Side-chain substitutions in a minibinder against flagellar FliJ

Our target was the flagellar protein FliJ from Betaproteobacteria.

The target sequence: MSPKALELLIETASNEQLACERALAQALGAQQAAQNQLAQLTQFRDGYDQQRAGVQHVAQLQGISRFTGVLDSTIDRAFDETVRLEALIVERRQALSVAMQRVKSLEKWREIKLREAASASARREQLANDEMANRLTHQRRTGHLN

The starting minibinder: PSKATRKAAKKLKKYRKRVKKAKKKLARTGDADDLKKLLMQLIGQLLKVTDGKIKKQTADLAVDVHDTIEAAR

Nothing was measured in a lab: every structure was computed, and every effect was called from the modelled interface.

We begin with Gly44Ile, in the binder's second helix. The starting design had no reliable placement on FliJ, so Gly44 had no known partners. Scored against the target, this mutant showed a predicted loss in affinity. It could not be placed reliably either, leaving the comparison uncertain and unexplained. The starting design remained our template, the sequence on which further substitutions were made.

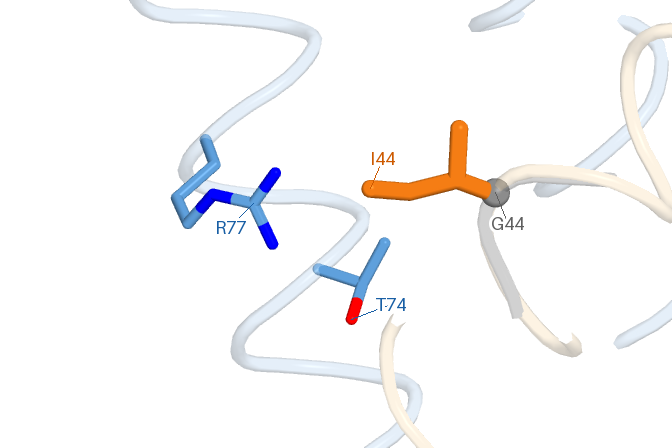
Gly44Ile near target Thr74 and Arg77, with the old binder overlaid on the new pose, the old side chain gray, the new one orange and target residues blue. These views use one predicted model apiece and draw its polar contacts as dashes; the discussion ignores those that don't recur across predictions.

One position earlier came Ile43Arg, again at a residue with no assignable contacts. Under this substitution, predicted affinity went down. The long, charged side chain brought no dependable binding mode, so the same doubt applied, and the template was unchanged.

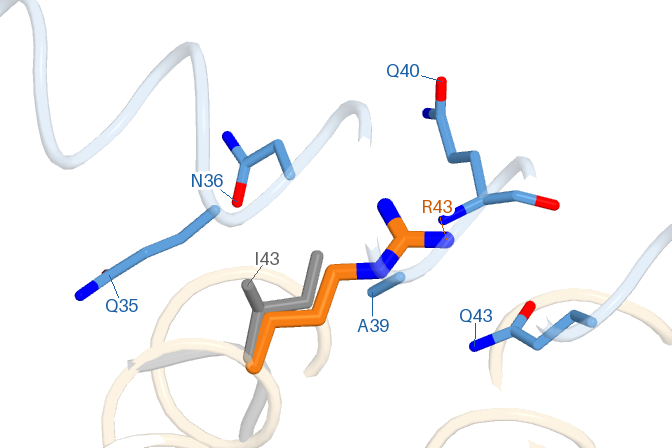
Ile43Arg near target Asn36, Ala39 and Gln40, with the old binder overlaid on the new pose.

Ile43Tyr replaced the same isoleucine with an aromatic residue. The prediction was that this made the binder far more potent at binding FliJ. The complex now had a well-defined arrangement, with Tyr43 resting against the target's Leu41, Phe44, Phe67, Leu71 and Thr74. It also hydrogen-bonded to Thr74 and, through its backbone, to target Tyr48. Tyrosine probably suited this patch because its ring could cover hydrophobic side chains while its hydroxyl met a polar edge. This mutant became the template.

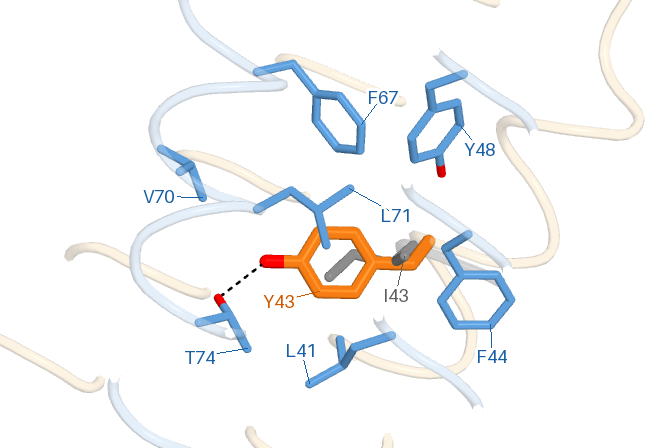
Ile43Tyr with target Leu41, Phe44, Tyr48, Phe67, Leu71 and Thr74.

In the binder's third helix, Lys55Gln changed a lysine that hydrogen-bonded to target Gln51. The mutant showed essentially no change in computed affinity. Gln55 gave up that bond and only grazed target Gln60, suggesting that the bond was worth little, as is common where water competes for polar groups. The template kept its lysine.

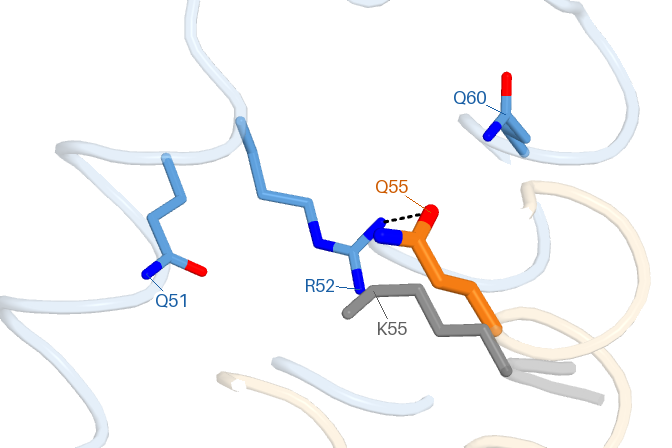
Lys55Gln with target Gln51, Arg52 and Gln60.

Further along that helix, Ala62Trp replaced a methyl group that lay against target Phe67. With this substitution, predicted affinity fell steeply. The binder no longer had a trustworthy position on FliJ. Most likely the helix sat too close to Phe67 to admit a bulky indole ring, and Ala62 stayed.

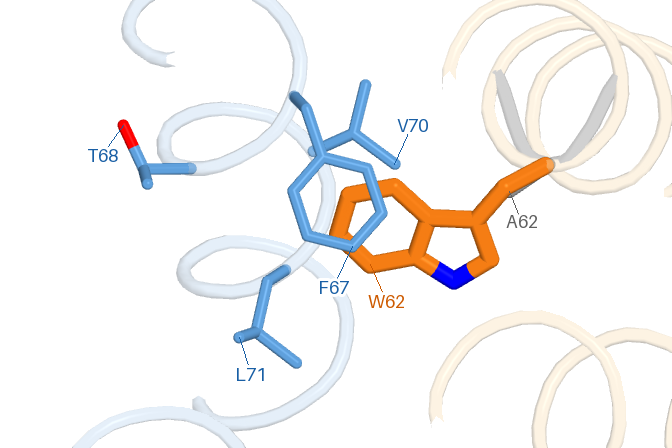
Ala62Trp overlaid on the earlier design's pose, with target Phe67, Thr68, Val70 and Leu71.

A turn later, His66Ile altered a binder histidine that leaned on target Val70. The mutant was expected to bind much less tightly than the template. Ile66 touched target Arg77 instead. Binder Tyr43 gained a hydrogen bond to the backbone of target Val70, but both it and binder Leu46 lost their contacts with target Tyr48. Exchanging a flat, polar ring for an aliphatic branch seemed to have shifted the whole binder, and the substitution was dropped.

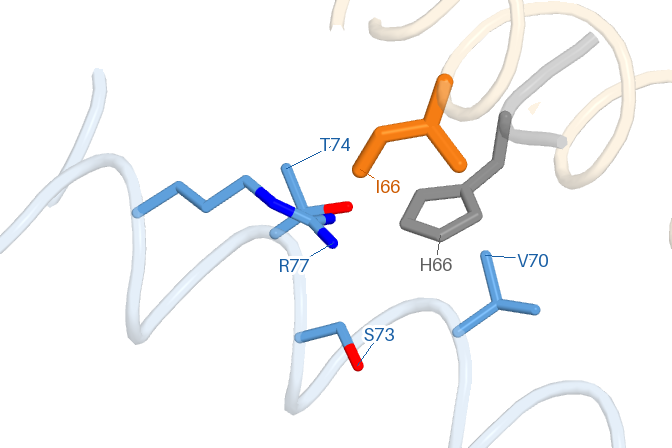
His66Ile with target Val70, Ser73, Thr74 and Arg77.

Tyr43Asn returned us to the binder tyrosine that covered the hydrophobic patch and bonded to target Thr74 and Tyr48. Scored against FliJ, it gave a large predicted loss in affinity. No convincing complex emerged. Asparagine can form hydrogen bonds, but it presumably lacked the reach and nonpolar surface of the ring. Tyr43 stayed.

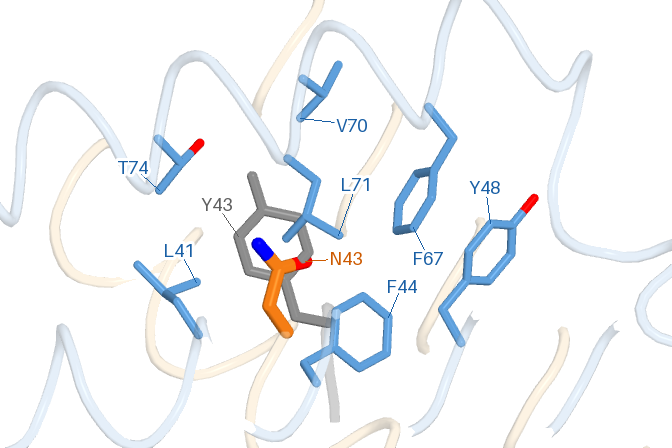
Tyr43Asn with target Leu41, Phe44, Phe67, Leu71 and Thr74.

Tyr43Gly removed that side chain from the patch altogether. Modelled affinity dropped sharply, and the binder's placement again became uncertain. Glycine would be expected to leave the patch uncovered, and it also tends to destabilize helices. The template was retained.

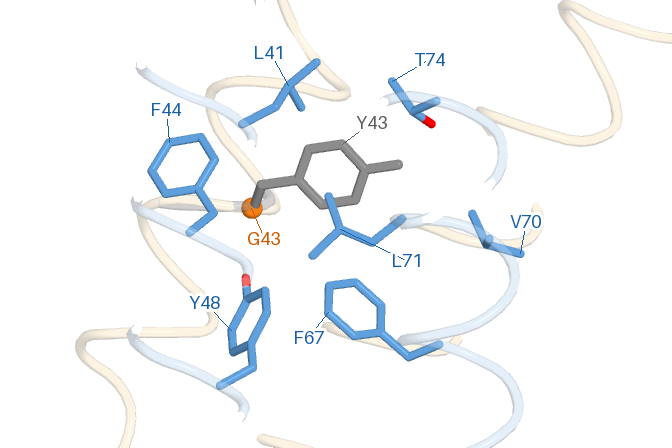
Tyr43Gly overlaid on the earlier design's pose, with target Leu41, Phe44, Phe67, Leu71 and Thr74.

Tyr43Val offered the same target residues a small hydrophobic group. This was predicted to render the binder far less potent, and it too yielded no settled pose. Together with the original isoleucine, it suggested that hydrophobicity alone was insufficient. Of the residues tried here, only tyrosine combined a broad ring with a polar tip, and we kept it.

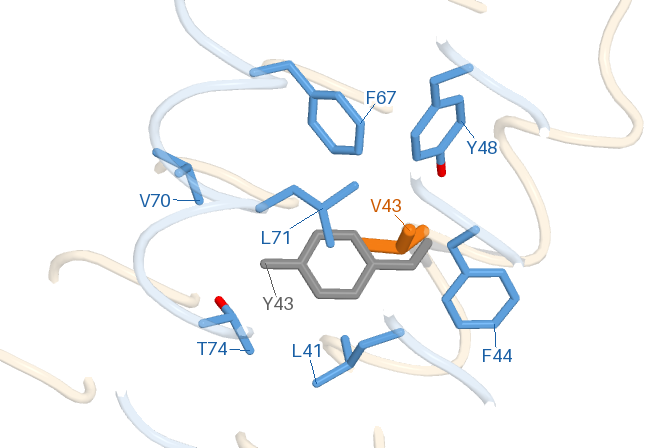
Tyr43Val overlaid on the earlier design's pose, with target Leu41, Phe44, Phe67, Leu71 and Thr74.

Over in the binder's first helix, Lys10Arg exchanged one positive residue for another where there was no persistent contact with FliJ. The mutant showed a gain in predicted affinity. Arg10 made no lasting contact either, so the interface did not explain the result. This became the new template.

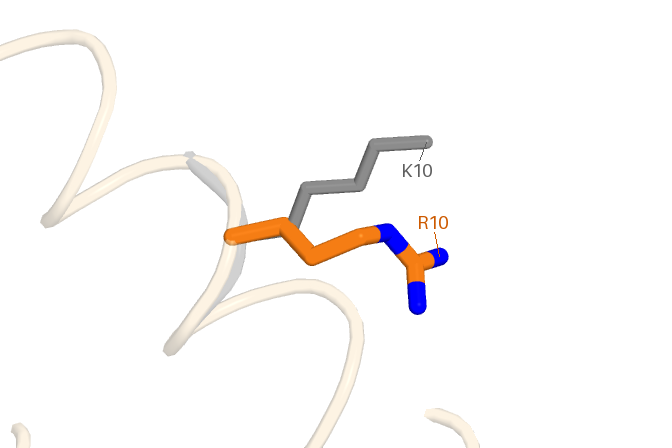
Lys10Arg, with no target residue near enough to be drawn.

Back in the second helix, Leu46Phe changed a binder leucine that sat against target Tyr48 and Phe67. Under this substitution, computed affinity went up. Phe46 kept those partners and also reached target Ile64, while binder Tyr43 gained a hydrogen bond to the backbone of target Val70. The larger ring probably filled this aromatic-lined space more completely. It was carried forward in the template, alongside Tyr43 and Arg10.

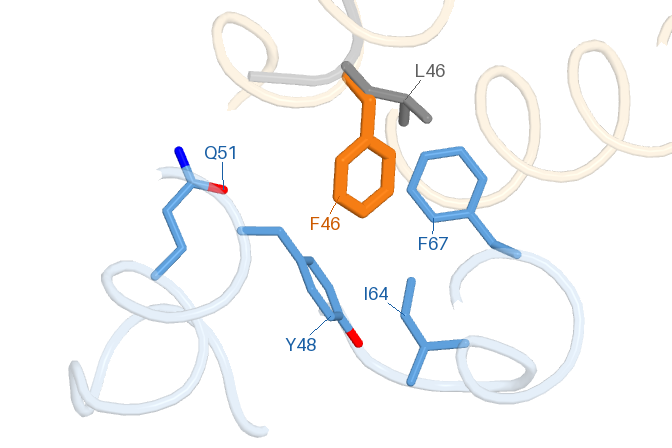
Leu46Phe with target Tyr48, Gln51, Ile64 and Phe67.

Next door, Leu47His replaced a binder leucine that nestled against target Phe44, Gly47, Tyr48 and Gln51, with a backbone hydrogen bond to Gln51. The mutant was predicted to bind less tightly. His47 retained that bond and the contact with Gly47 but lost the remaining packing, although binder Lys56 now touched target Ile64. A rigid, polar ring apparently fitted this largely nonpolar surface less well, so Leu47 stayed.

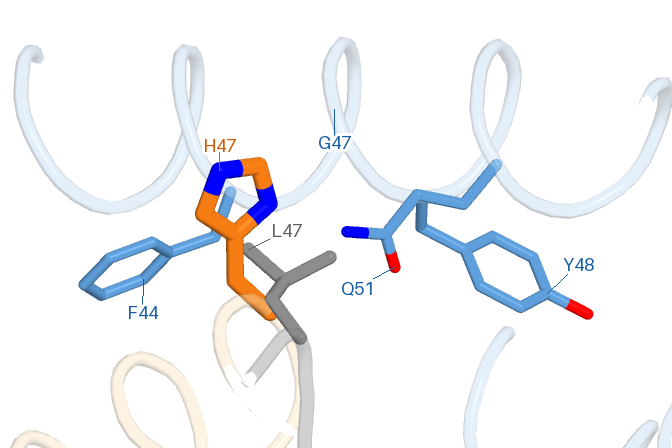
Leu47His with target Phe44, Gly47, Tyr48 and Gln51.

Ala59Leu enlarged another third-helix alanine of the binder that lay against target Phe67. The result was a large loss in modelled affinity. Leu59 touched target Gly63 as well as Phe67, and binder Tyr43 picked up packing with target Val70. However, binder Phe46 parted from target Ile64, and binder Ala62 and Val63 both parted from Phe67. The leucine probably acted as a wedge, making its own contacts at its neighbors' expense. We kept the alanine.

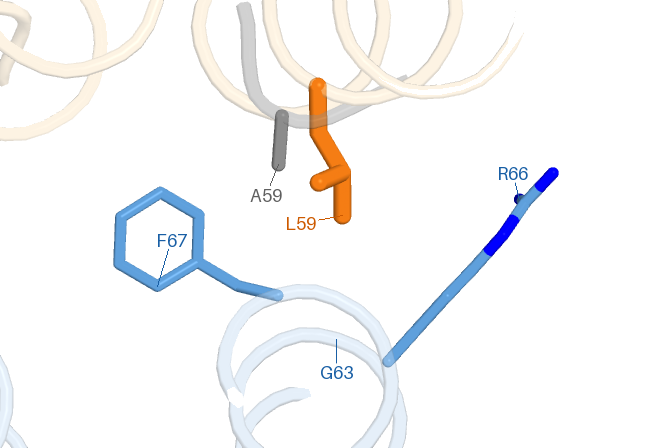
Ala59Leu with target Gly63, Arg66 and Phe67.

His66Leu revisited the binder's histidine, which in the current template both touched target Val70 and hydrogen-bonded to target Ser73. Predicted affinity went down markedly. Leu66 still met Val70, as binder Tyr43 now did too, but the bond to Ser73 was gone. That bond could not be the whole story, since isoleucine had fared badly against a template lacking it. More likely, histidine's flat shape and polarity together suited this partly polar rim. His66 stayed.

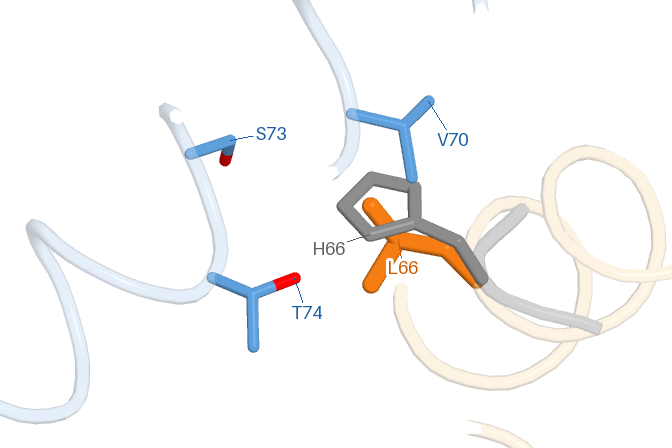
His66Leu with target Val70, Ser73 and Thr74.

Arg28Lys, in the binder's first helix, changed a residue with no regular partner on FliJ. The mutant was predicted to be about as potent as the template. Lys28 also stayed clear of the target, consistent with a conservative swap outside the interface, and it was not adopted.

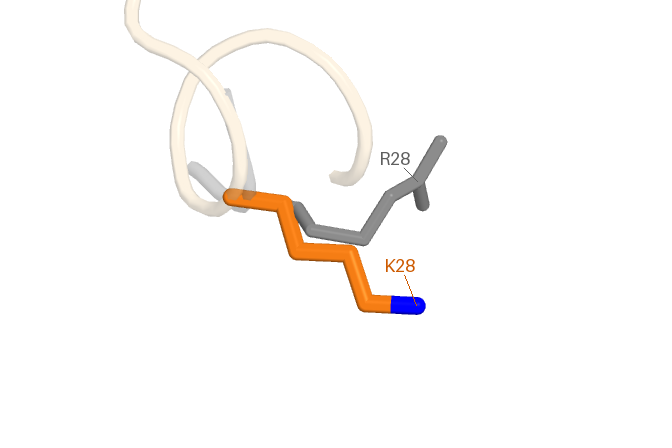
Arg28Lys, with no target residue near enough to be drawn.

Lys56Arg made the opposite exchange in the binder's third helix, at a lysine likewise without a stable target contact. It showed no appreciable change in computed affinity. Arg56 merely brushed target Gln60 and Gly63, probably too lightly to matter, and the template stood.

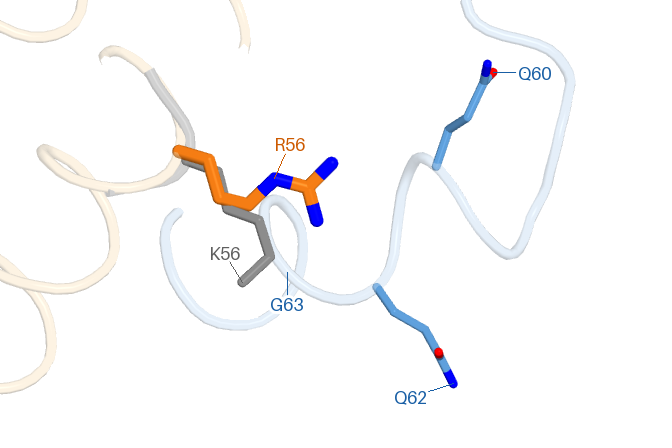
Lys56Arg with target Gln60, Gln62 and Gly63.

The best design overall therefore carried Lys10Arg, Ile43Tyr and Leu46Phe. It had a confidently modelled interface and was predicted to bind far better than the starting design.

Its sequence was: PSKATRKAARKLKKYRKRVKKAKKKLARTGDADDLKKLLMQLYGQFLKVTDGKIKKQTADLAVDVHDTIEAAR

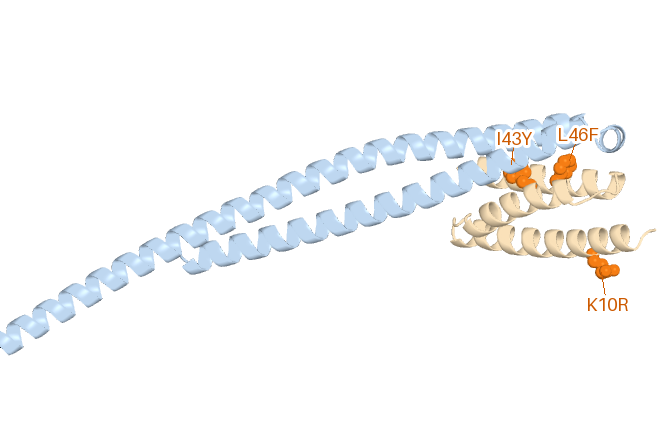
The final complex, with the target pale blue, the binder pale orange and the side chains that differ from the start shown as orange spheres.

So what did FliJ want from a binder? The predictions favored covering the hydrophobic face of its helices, around Leu41, Phe44, Tyr48, Ile64, Phe67 and Leu71, with well-matched side chains. On the binder's second helix, that meant above all tyrosine at 43, packing broadly and hydrogen-bonding to target Thr74 and the Val70 backbone. Phenylalanine at 46 and leucine at 47 extended the coverage. On the third helix, the predictions favored small alanines at 59 and 62, close against target Phe67, and histidine at 66, beside target Val70 and Ser73.

Binder Met40 and Val63 added packing, and binder Asp67 and Glu70 formed salt bridges with target Arg66 and Arg77, respectively, though none of these was tested by substitution. Conservative swaps at binder positions 28, 55 and 56 mattered little, while arginine at 10 was favored for no evident reason. The things to avoid, by these predictions, were small, aliphatic or charged replacements for the binder's Tyr43, bulk at 59 or 62, a polar ring at 47, and a purely aliphatic side chain at 66.